# Designing a nanobody against GrlR

The target is the type III secretion system negative regulator GrlR from Nitrobacteraceae.

Target sequence: MLQNGLYSIAFNAGLGGSGGAGVVVLCDGVLLGGDSSLLYKGAYSQRDGKFEATVRTSRHANEIPSLFGLDEATLSFAGTIIRGDARGFGASPQVPDIRLEVHLKFRAPI

Starting nanobody, numbered sequentially rather than by an antibody scheme: DVQLVESGGGLVQPGGSLRLSCAASESTVSDYMMAWYRQGPGEQRELVAVIFIDGNTKYADSVKGRFTISRDNAKNMVYLLMSNLRPEDTAVYYCNRGSDGPWGQGTQVTVSS

Modelled complex:
Amino acid sequence: MLQNGLYSIAFNAGLGGSGGAGVVVLCDGVLLGGDSSLLYKGAYSQRDGKFEATVRTSRHANEIPSLFGLDEATLSFAGTIIRGDARGFGASPQVPDIRLEVHLKFRAPI
Amino acid sequence: DVQLVESGGGLVQPGGSLRLSCAASESTVSDYMMAWYRQGPGEQRELVAVIFIDGNTKYADSVKGRFTISRDNAKNMVYLLMSNLRPEDTAVYYCNRGSDGPWGQGTQVTVSS
């Protein structure tokens, strides 16, 4: 089960794309966070050891390359919950050639 | 292999209503989040509505209060009820199991007087 709290995220684009890292706060179905170039705002749900999320990203720093090269994007994620952490995959309809592997690691309760 | 087939699109006047349907070729619309996306001419595909596995729903700001996503687990169907349609809702509409799997052909919605 994903607790309300602070998570680190790691993500990797498998088609020769770069990886990255960021942070998110998960709280009662709300997801907020960011990385060095993007803000994240979205929603998540969990049931039966699975998690799902939709996330809208927006650029907050113009000098740092974003993973998708877009100022805004919508991503969908699905995966499994493992002992309070999570692993999964995500994609975006704006960049259909990219599939992200993502790992969430619980860091702190609220 | 799950296939999703969209239907129910058409030509409608501003202020009108339309219900889109998404038929899944195999079970289990209740086991995954289901979403509707749309793509207007020359635009990128955008998320319109999502229904999560726990039944919670979320909507794009542009459609809040006008569109309703729902599902019928017994029929393996997902619906998008669109009300108070506007010309800017004109697009091809697609359903998808999140980003998991290939996109279908979609169903065209045209809102024009």

All structures here are computed, as is every verdict on whether an edit strengthens, weakens or maintains binding; none is measured.

## D31P + I53L

The mutant D31P + I53L is predicted to bind more weakly than the starting design, which remains the current lead. In the binder's CDR1, Asp31 only grazes target Lys50, while Ile53 in CDR2 rests against target Arg47 and Glu52 and forms backbone hydrogen bonds with both. The mutant has no reliable modelled pose, so neither edit can be singled out.

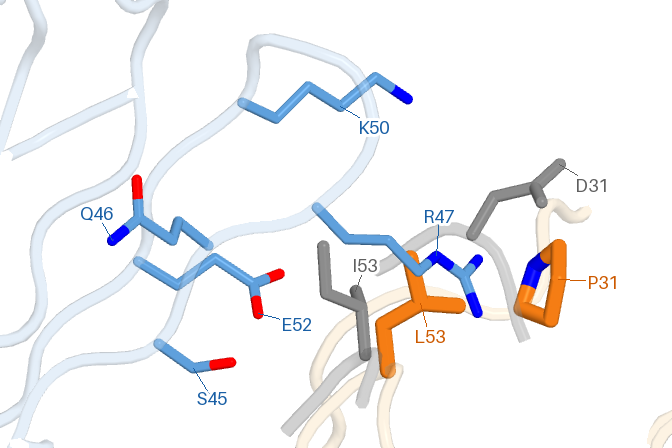
D31P and I53L, overlaid on the earlier pose near target Arg47, Lys50 and Glu52, with old side chains gray, new ones orange and target residues blue. Throughout, dashed lines are the polar contacts of just the one model drawn; some don't hold up in repeat predictions, and the text doesn't count them.

## S30K + S99R

S30K + S99R is expected to hurt and is set aside. Binder Ser30 in CDR1 has a backbone hydrogen bond with target Arg47, and Ser99 in CDR3 bonds to the backbone of target Ala91. With long, positive side chains at both sites, the placement becomes uncertain. Crowding or repulsion from target Arg47 could be responsible.

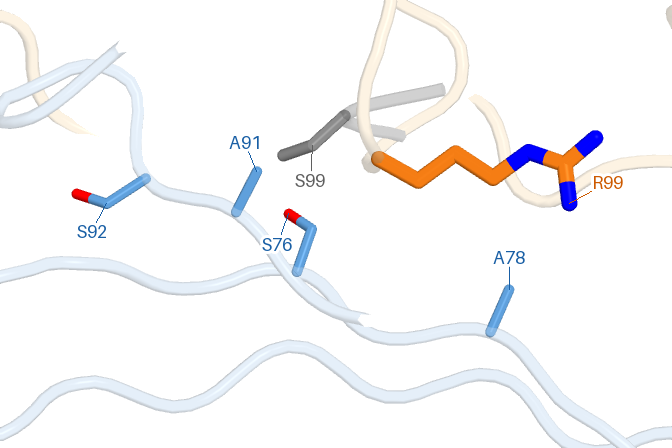
S99R beside target Ser76, Ala78, Ala91 and Ser92.

## I53F

With I53F, the nanobody is predicted to bind much more tightly, and this mutant becomes the current lead. Binder Phe53 keeps the backbone hydrogen bonds and packing that isoleucine has with target Arg47 and Glu52, and also reaches target Ser45, Gln46, Lys50 and Phe51. Its neighbor Phe52 gains contact with target Thr54.

The broad ring probably covers this strand surface more fully. Although the patch looks polar, arginine, lysine and glutamate have hydrocarbon stems against which a ring can lie.

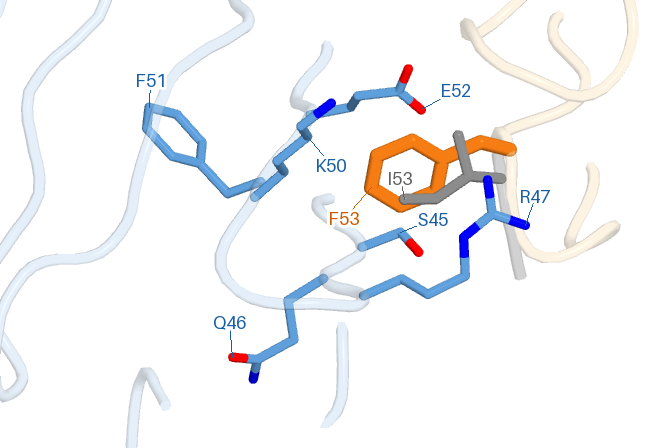
I53F among target Ser45, Gln46, Arg47, Lys50, Phe51 and Glu52.

## V50A

V50A gives a poorer predicted binder than the current lead. Binder Val50 in CDR2 sits against target Thr54, whereas alanine makes no consistent contact. Binder Phe52 also leaves that threonine and touches target Tyr44. Trimming the valine seems to remove both a small nonpolar contact and support for the nearby ring.

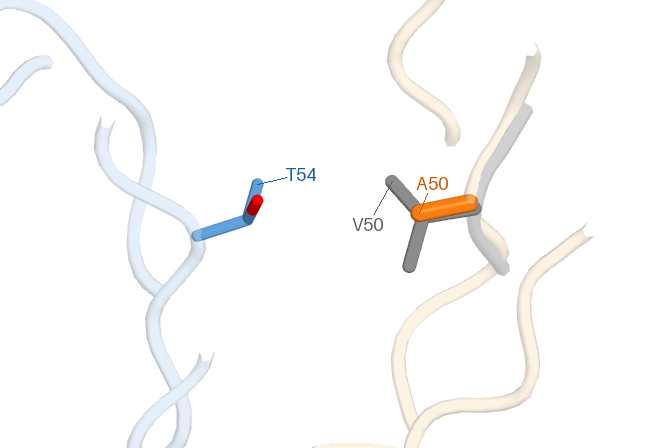
V50A next to target Thr54.

## F52Y + D54E

Together, the CDR2 edits F52Y + D54E are expected to hurt badly. Binder Phe52 lies across target Ala43, Ser45, Glu52, Ala53 and Thr54, and binder Asp54 hydrogen-bonds to target Ser45. The mutant cannot be placed with confidence. An extra hydroxyl and an extra methylene are small additions, so the fit may be close, though either edit could be the cause.

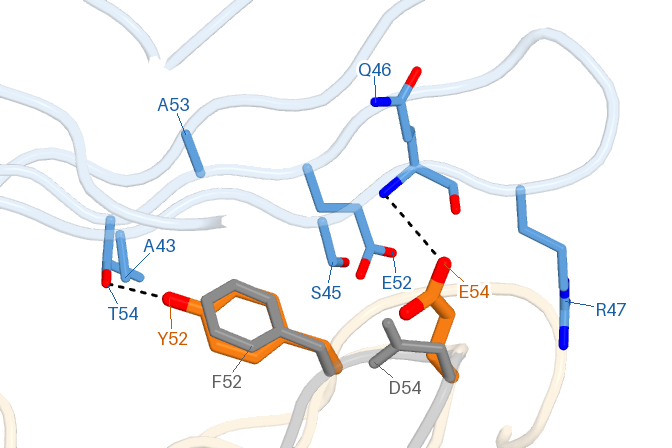
F52Y and D54E near target Ala43, Ser45, Arg47, Glu52 and Thr54.

## F53H

The single edit F53H is predicted to make binding far weaker. Binder Phe53 spans the target patch from Ser45 to Glu52, but with histidine no dependable pose emerges. This smaller, more polar ring appears to be a poor substitute, so aromatic character alone is not enough.

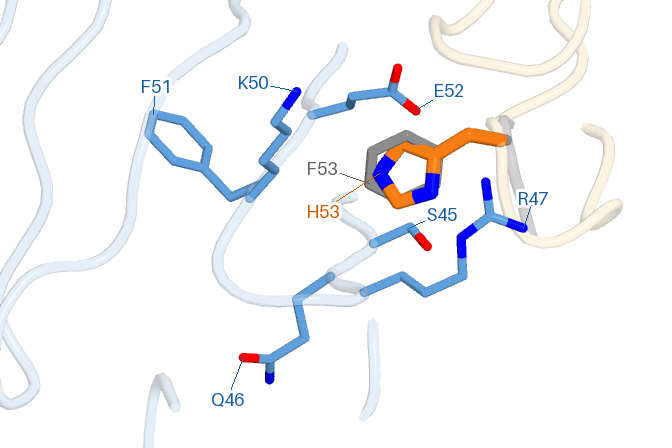
F53H facing target Ser45, Gln46, Arg47, Lys50, Phe51 and Glu52.

## F53W + S99R

F53W + S99R makes a much poorer predicted binder. The edits replace the binder's ring beside target Arg47 and Glu52 and its serine bonded to the backbone of target Ala91, and the pose becomes unreliable. Tryptophan may be too bulky, but S99R also appears in an earlier weakened mutant, so that reading is tentative.

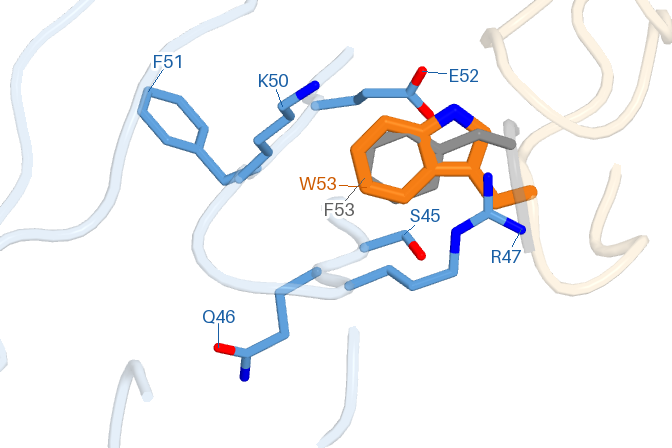
F53W near target Ser45, Arg47, Lys50 and Glu52.

## Y32R + K58Y

The pair Y32R + K58Y is predicted to bind more tightly, and both edits pass into the current lead. At binder position 32 in CDR1, tyrosine and arginine alike only brush target Glu52. In CDR2, Lys58 contacts target Ala43, while Tyr58 extends over target Gly42, Ala43 and Thr54. Binder Leu47 loses its contact with that threonine.

Small residues leave a strand exposed to a flat ring, which makes Tyr58 the plausible source of the gain, although it is not tested alone.

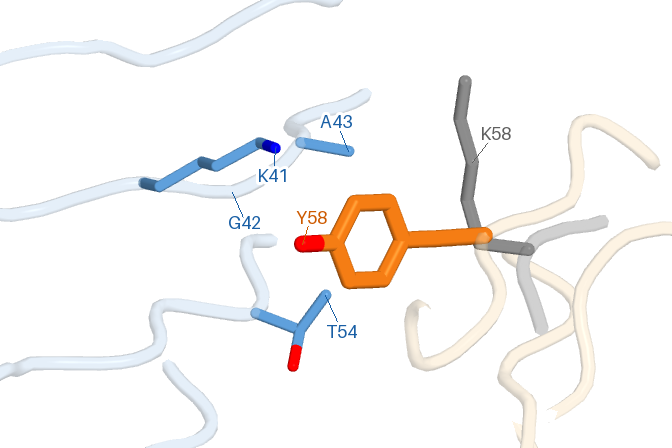
K58Y over target Lys41, Gly42, Ala43 and Thr54.

## F52M

F52M is a poorer predicted binder and is not kept. Binder Met52 retains much of the ring's footprint but trades target Glu52 for Tyr44. Binder Asp54 now packs against target Ser45, and binder Asn56 gains hydrogen bonds to the backbone of target Gly29 and Tyr44, while framework Tyr37 loses its bond to target Ser76. The new contacts apparently do not make up for that loss and for the shape of a rigid ring.

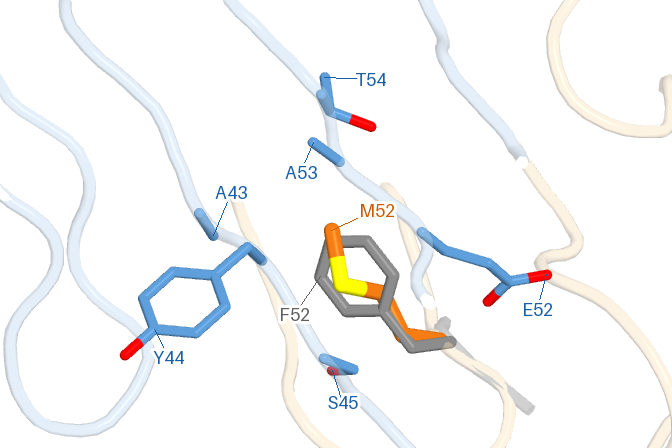
F52M against target Ala43, Tyr44, Ser45, Glu52, Ala53 and Thr54.

## D31I + F53L

For D31I + F53L, the prediction is much weaker binding. Binder Asp31 lies at the fringe of target Arg47 and Glu52, whereas Phe53 packs firmly on them, and the mutant has no trustworthy pose. Losing the ring is the likelier cause, though the accompanying edit leaves that unproven.

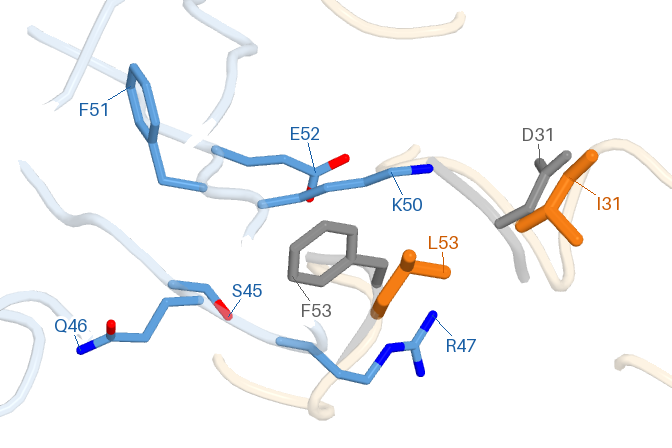
D31I and F53L, overlaid on the earlier pose near target Arg47, Lys50 and Glu52.

## S30Q

S30Q leaves predicted binding about the same, so the current lead keeps its serine. Binder Ser30 by now only skims target Arg47, and Gln30 forms a backbone hydrogen bond with it. Such a bond does not require a particular side chain, and regaining it brings no clear benefit.

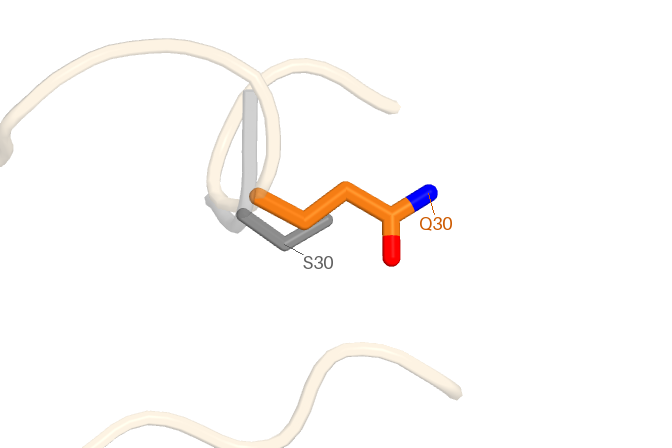
S30Q, with no target residue close enough to be drawn.

## G98A

G98A is expected neither to help nor to hurt, and is not adopted. Glycine and alanine at this binder CDR3 position both make only glancing contact with target Ser76. Binder Met33 gains packing on target Phe77 while binder Tyr37 loses its hydrogen bond to target Ser76, and these changes may offset each other.

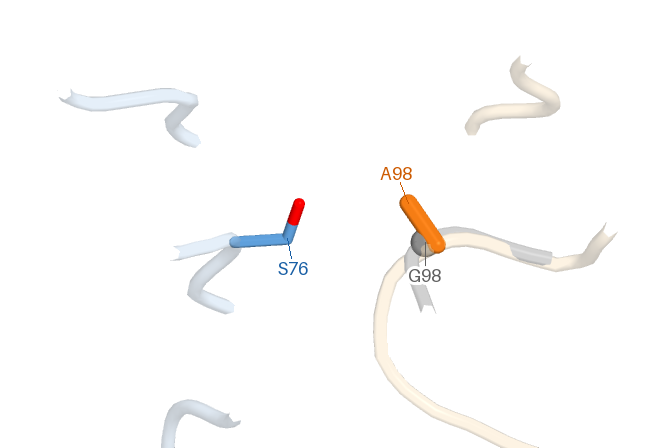
G98A beside target Ser76.

## V50L + F52L

The mutant V50L + F52L is predicted to bind far more weakly. Binder Leu50 still touches target Thr54, but Leu52 gives up that residue and picks up target Tyr44. Binder Asp54 gains packing on target Ser45, and binder Asp61 forms a salt bridge with target Arg56.

Meanwhile, the framework loosens its hold: binder Tyr37 loses its bond to target Ser76, and binder Gln44 and Arg45 lose their contacts with target Gln94. Reshaping CDR2 may shift the whole nanobody enough to disturb distant contacts.

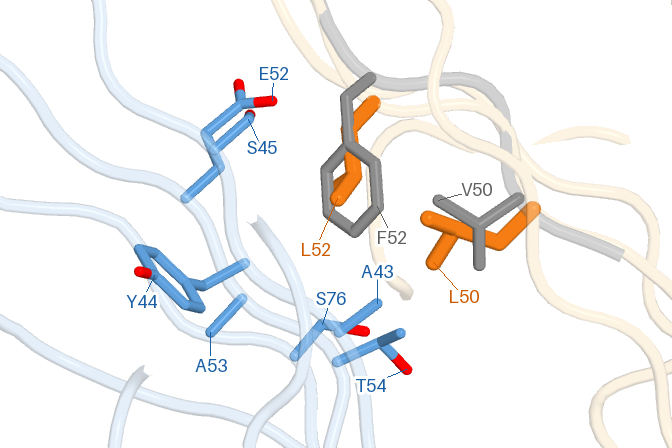
V50L and F52L near target Ala43, Tyr44, Ser45, Glu52 and Thr54.

## F53I + G98E

Combining F53I + G98E is expected to hurt severely. Binder Ile53 keeps the backbone bonds and packing with target Arg47 and Glu52 but gives up the ring's wider coverage. Binder Glu98 finds no stable partner, where glycine grazes target Ser76. Binder Ser99 gains contact with target Pro93, while binder Asp54 loses its bond to target Ser45. Undoing I53F could explain much of the drop, leaving the glutamate's share unknown.

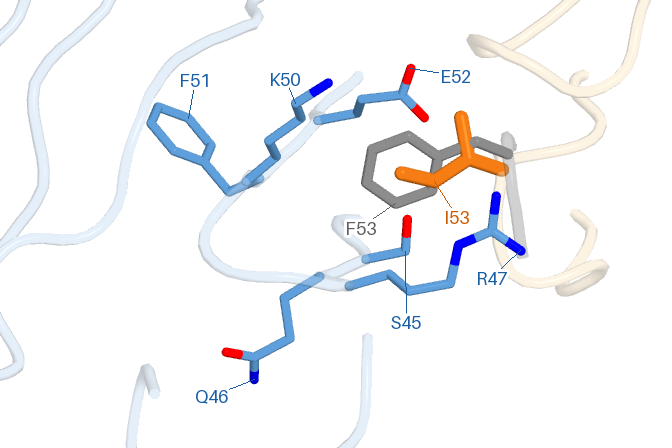
F53I beside target Ser45, Gln46, Arg47, Lys50, Phe51 and Glu52.

## D54W

D54W yields a far poorer predicted binder. Binder Asp54 hydrogen-bonds to target Ser45, and with tryptophan in its place the pose is unresolved. The large ring cannot reproduce a carboxylate's bonding and removes a negative charge near target Arg47. The site probably suits a short polar group.

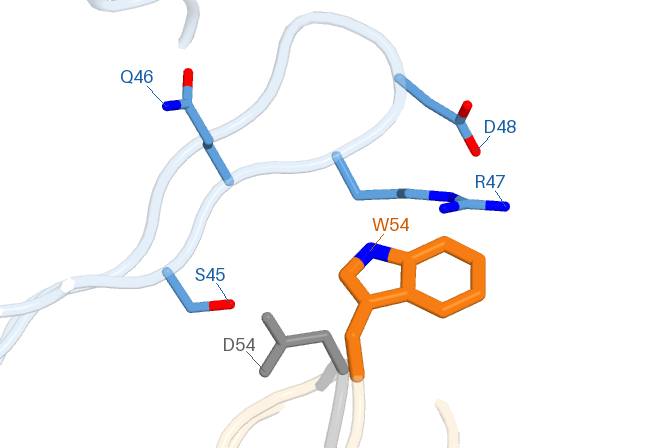
D54W near target Ser45, Gln46, Arg47 and Asp48.

## F52L + F53Y

With F52L + F53Y, binding is predicted to be much weaker. The binder's adjacent phenylalanines cover the target strands around Ser45 and Glu52, and changing both leaves no convincing pose. Tyrosine's hydroxyl may be hard to accommodate, but F52L also occurs in another greatly weakened mutant, so the effects cannot be separated.

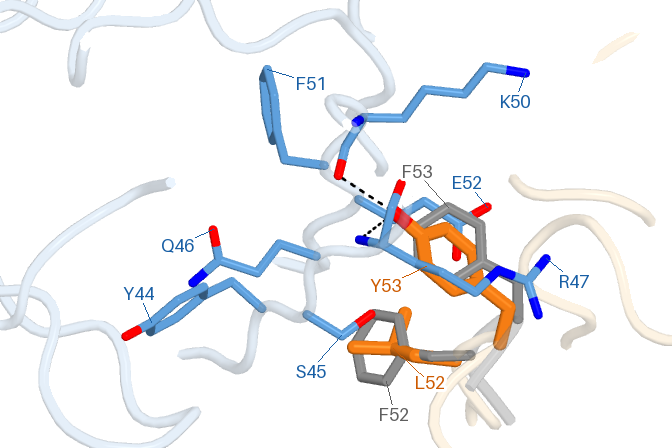
F52L and F53Y near target Tyr44, Ser45, Arg47, Lys50 and Glu52.

## D31E + S99P

D31E + S99P is expected to help, and the mutant takes over as the current lead. Binder Glu31, like the aspartate, stays at the margin of target Arg47 and Glu52. Binder Ser99 by now only brushes target Ser76 and Ala91 through Pro93, whereas Pro99 settles against target Ser76, Phe77, Ala78, Phe89 and Gly90. Binder Asp100 also gains contact with target Phe89.

Proline's compact nonpolar ring suits this patch and may stiffen CDR3, though its effect is not isolated. The gain comes despite binder Gln44 leaving target Gln94 and binder Arg71 approaching the similarly charged target Arg47.

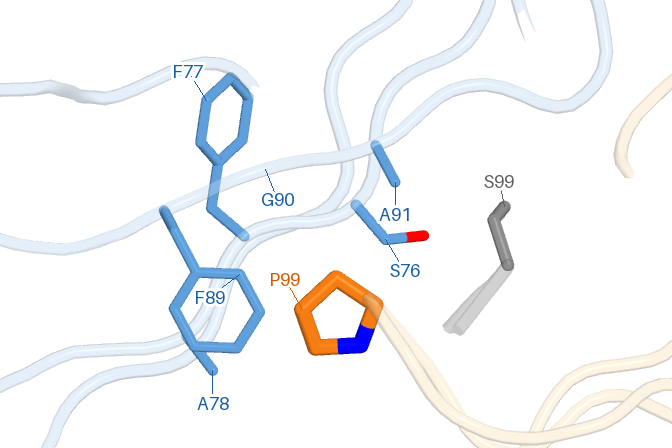
S99P near target Ser76, Phe77, Ala78, Phe89, Gly90 and Ala91, with the old binder overlaid on the new pose.

## R32Y + F53N

R32Y + F53N is predicted to bind more weakly, so the current lead stands. Binder Arg32 lightly touches target Glu52, Ala78 and Phe89, while tyrosine grazes only the glutamate. Binder Asn53 preserves the backbone bonds and packing with target Arg47 and Glu52 but lacks the ring's reach, and binder Gln44 regains target Gln94.

Reduced coverage probably contributes to the decline. The contacts do not explain why a pose survives with asparagine but not with histidine.

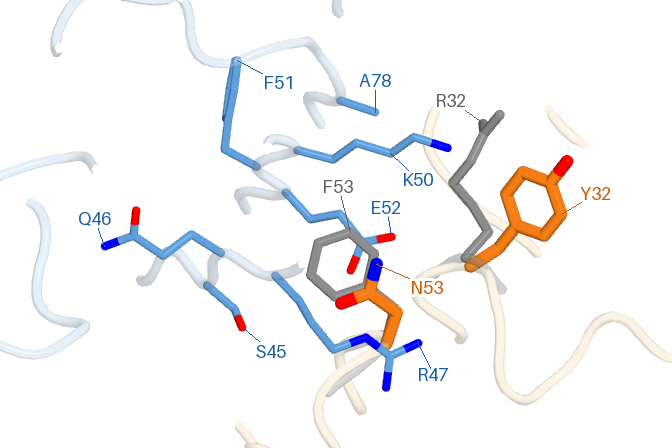
R32Y and F53N near target Ser45, Arg47, Lys50, Glu52 and Ala78.

## What GrlR wants from a binder

The best design carries D31E + Y32R + I53F + K58Y + S99P. It is predicted to bind far more tightly than the starting nanobody, with a confidently modelled interface.

Final sequence: DVQLVESGGGLVQPGGSLRLSCAASESTVSERMMAWYRQGPGEQRELVAVIFFDGNTYYADSVKGRFTISRDNAKNMVYLLMSNLRPEDTAVYYCNRGPDGPWGQGTQVTVSS

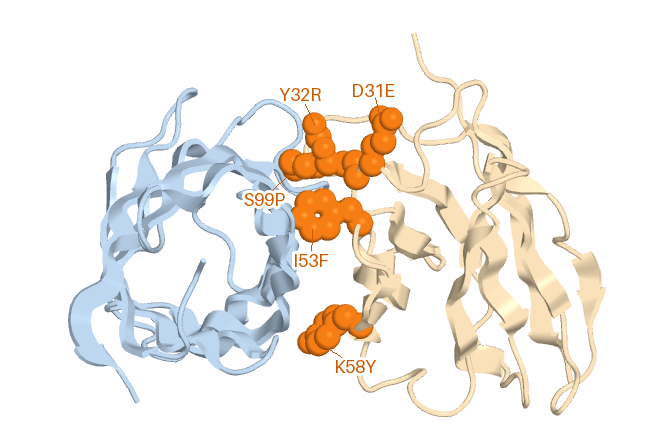
The final complex, with the target pale blue, the binder pale orange and side chains that differ from the start shown as orange spheres.

The predictions favor broad coverage of the target's strands by CDR2. The clearest preference is for phenylalanine at binder position 53, lying along target Arg47, Lys50 and Glu52 with its backbone hydrogen bonds intact. Binder position 52 also favors phenylalanine, flanked by valine at 50 against target Thr54 and aspartate at 54 bonded to target Ser45.

With less certainty, because each arrives with another edit, the predictions favor tyrosine at binder position 58 over target Gly42 and Ala43, and proline at 99 against the patch around target Phe77 and Phe89. Binder positions 30 to 32 look peripheral.

Supporting contacts are worth preserving. Binder Met33 meets target Glu52 and Ser76, and framework Tyr37, Arg45 and Trp103 gather around target Pro93. Binder Leu47 rests on target Thr74, and binder Asp61 pairs with target Lys41.

The predictions argue against replacing either CDR2 phenylalanine, shrinking binder Val50, putting bulk at binder position 54 and, more tentatively, placing arginine at binder position 99. New hydrogen bonds or salt bridges elsewhere do not appear to repay a poorer fit at these central positions.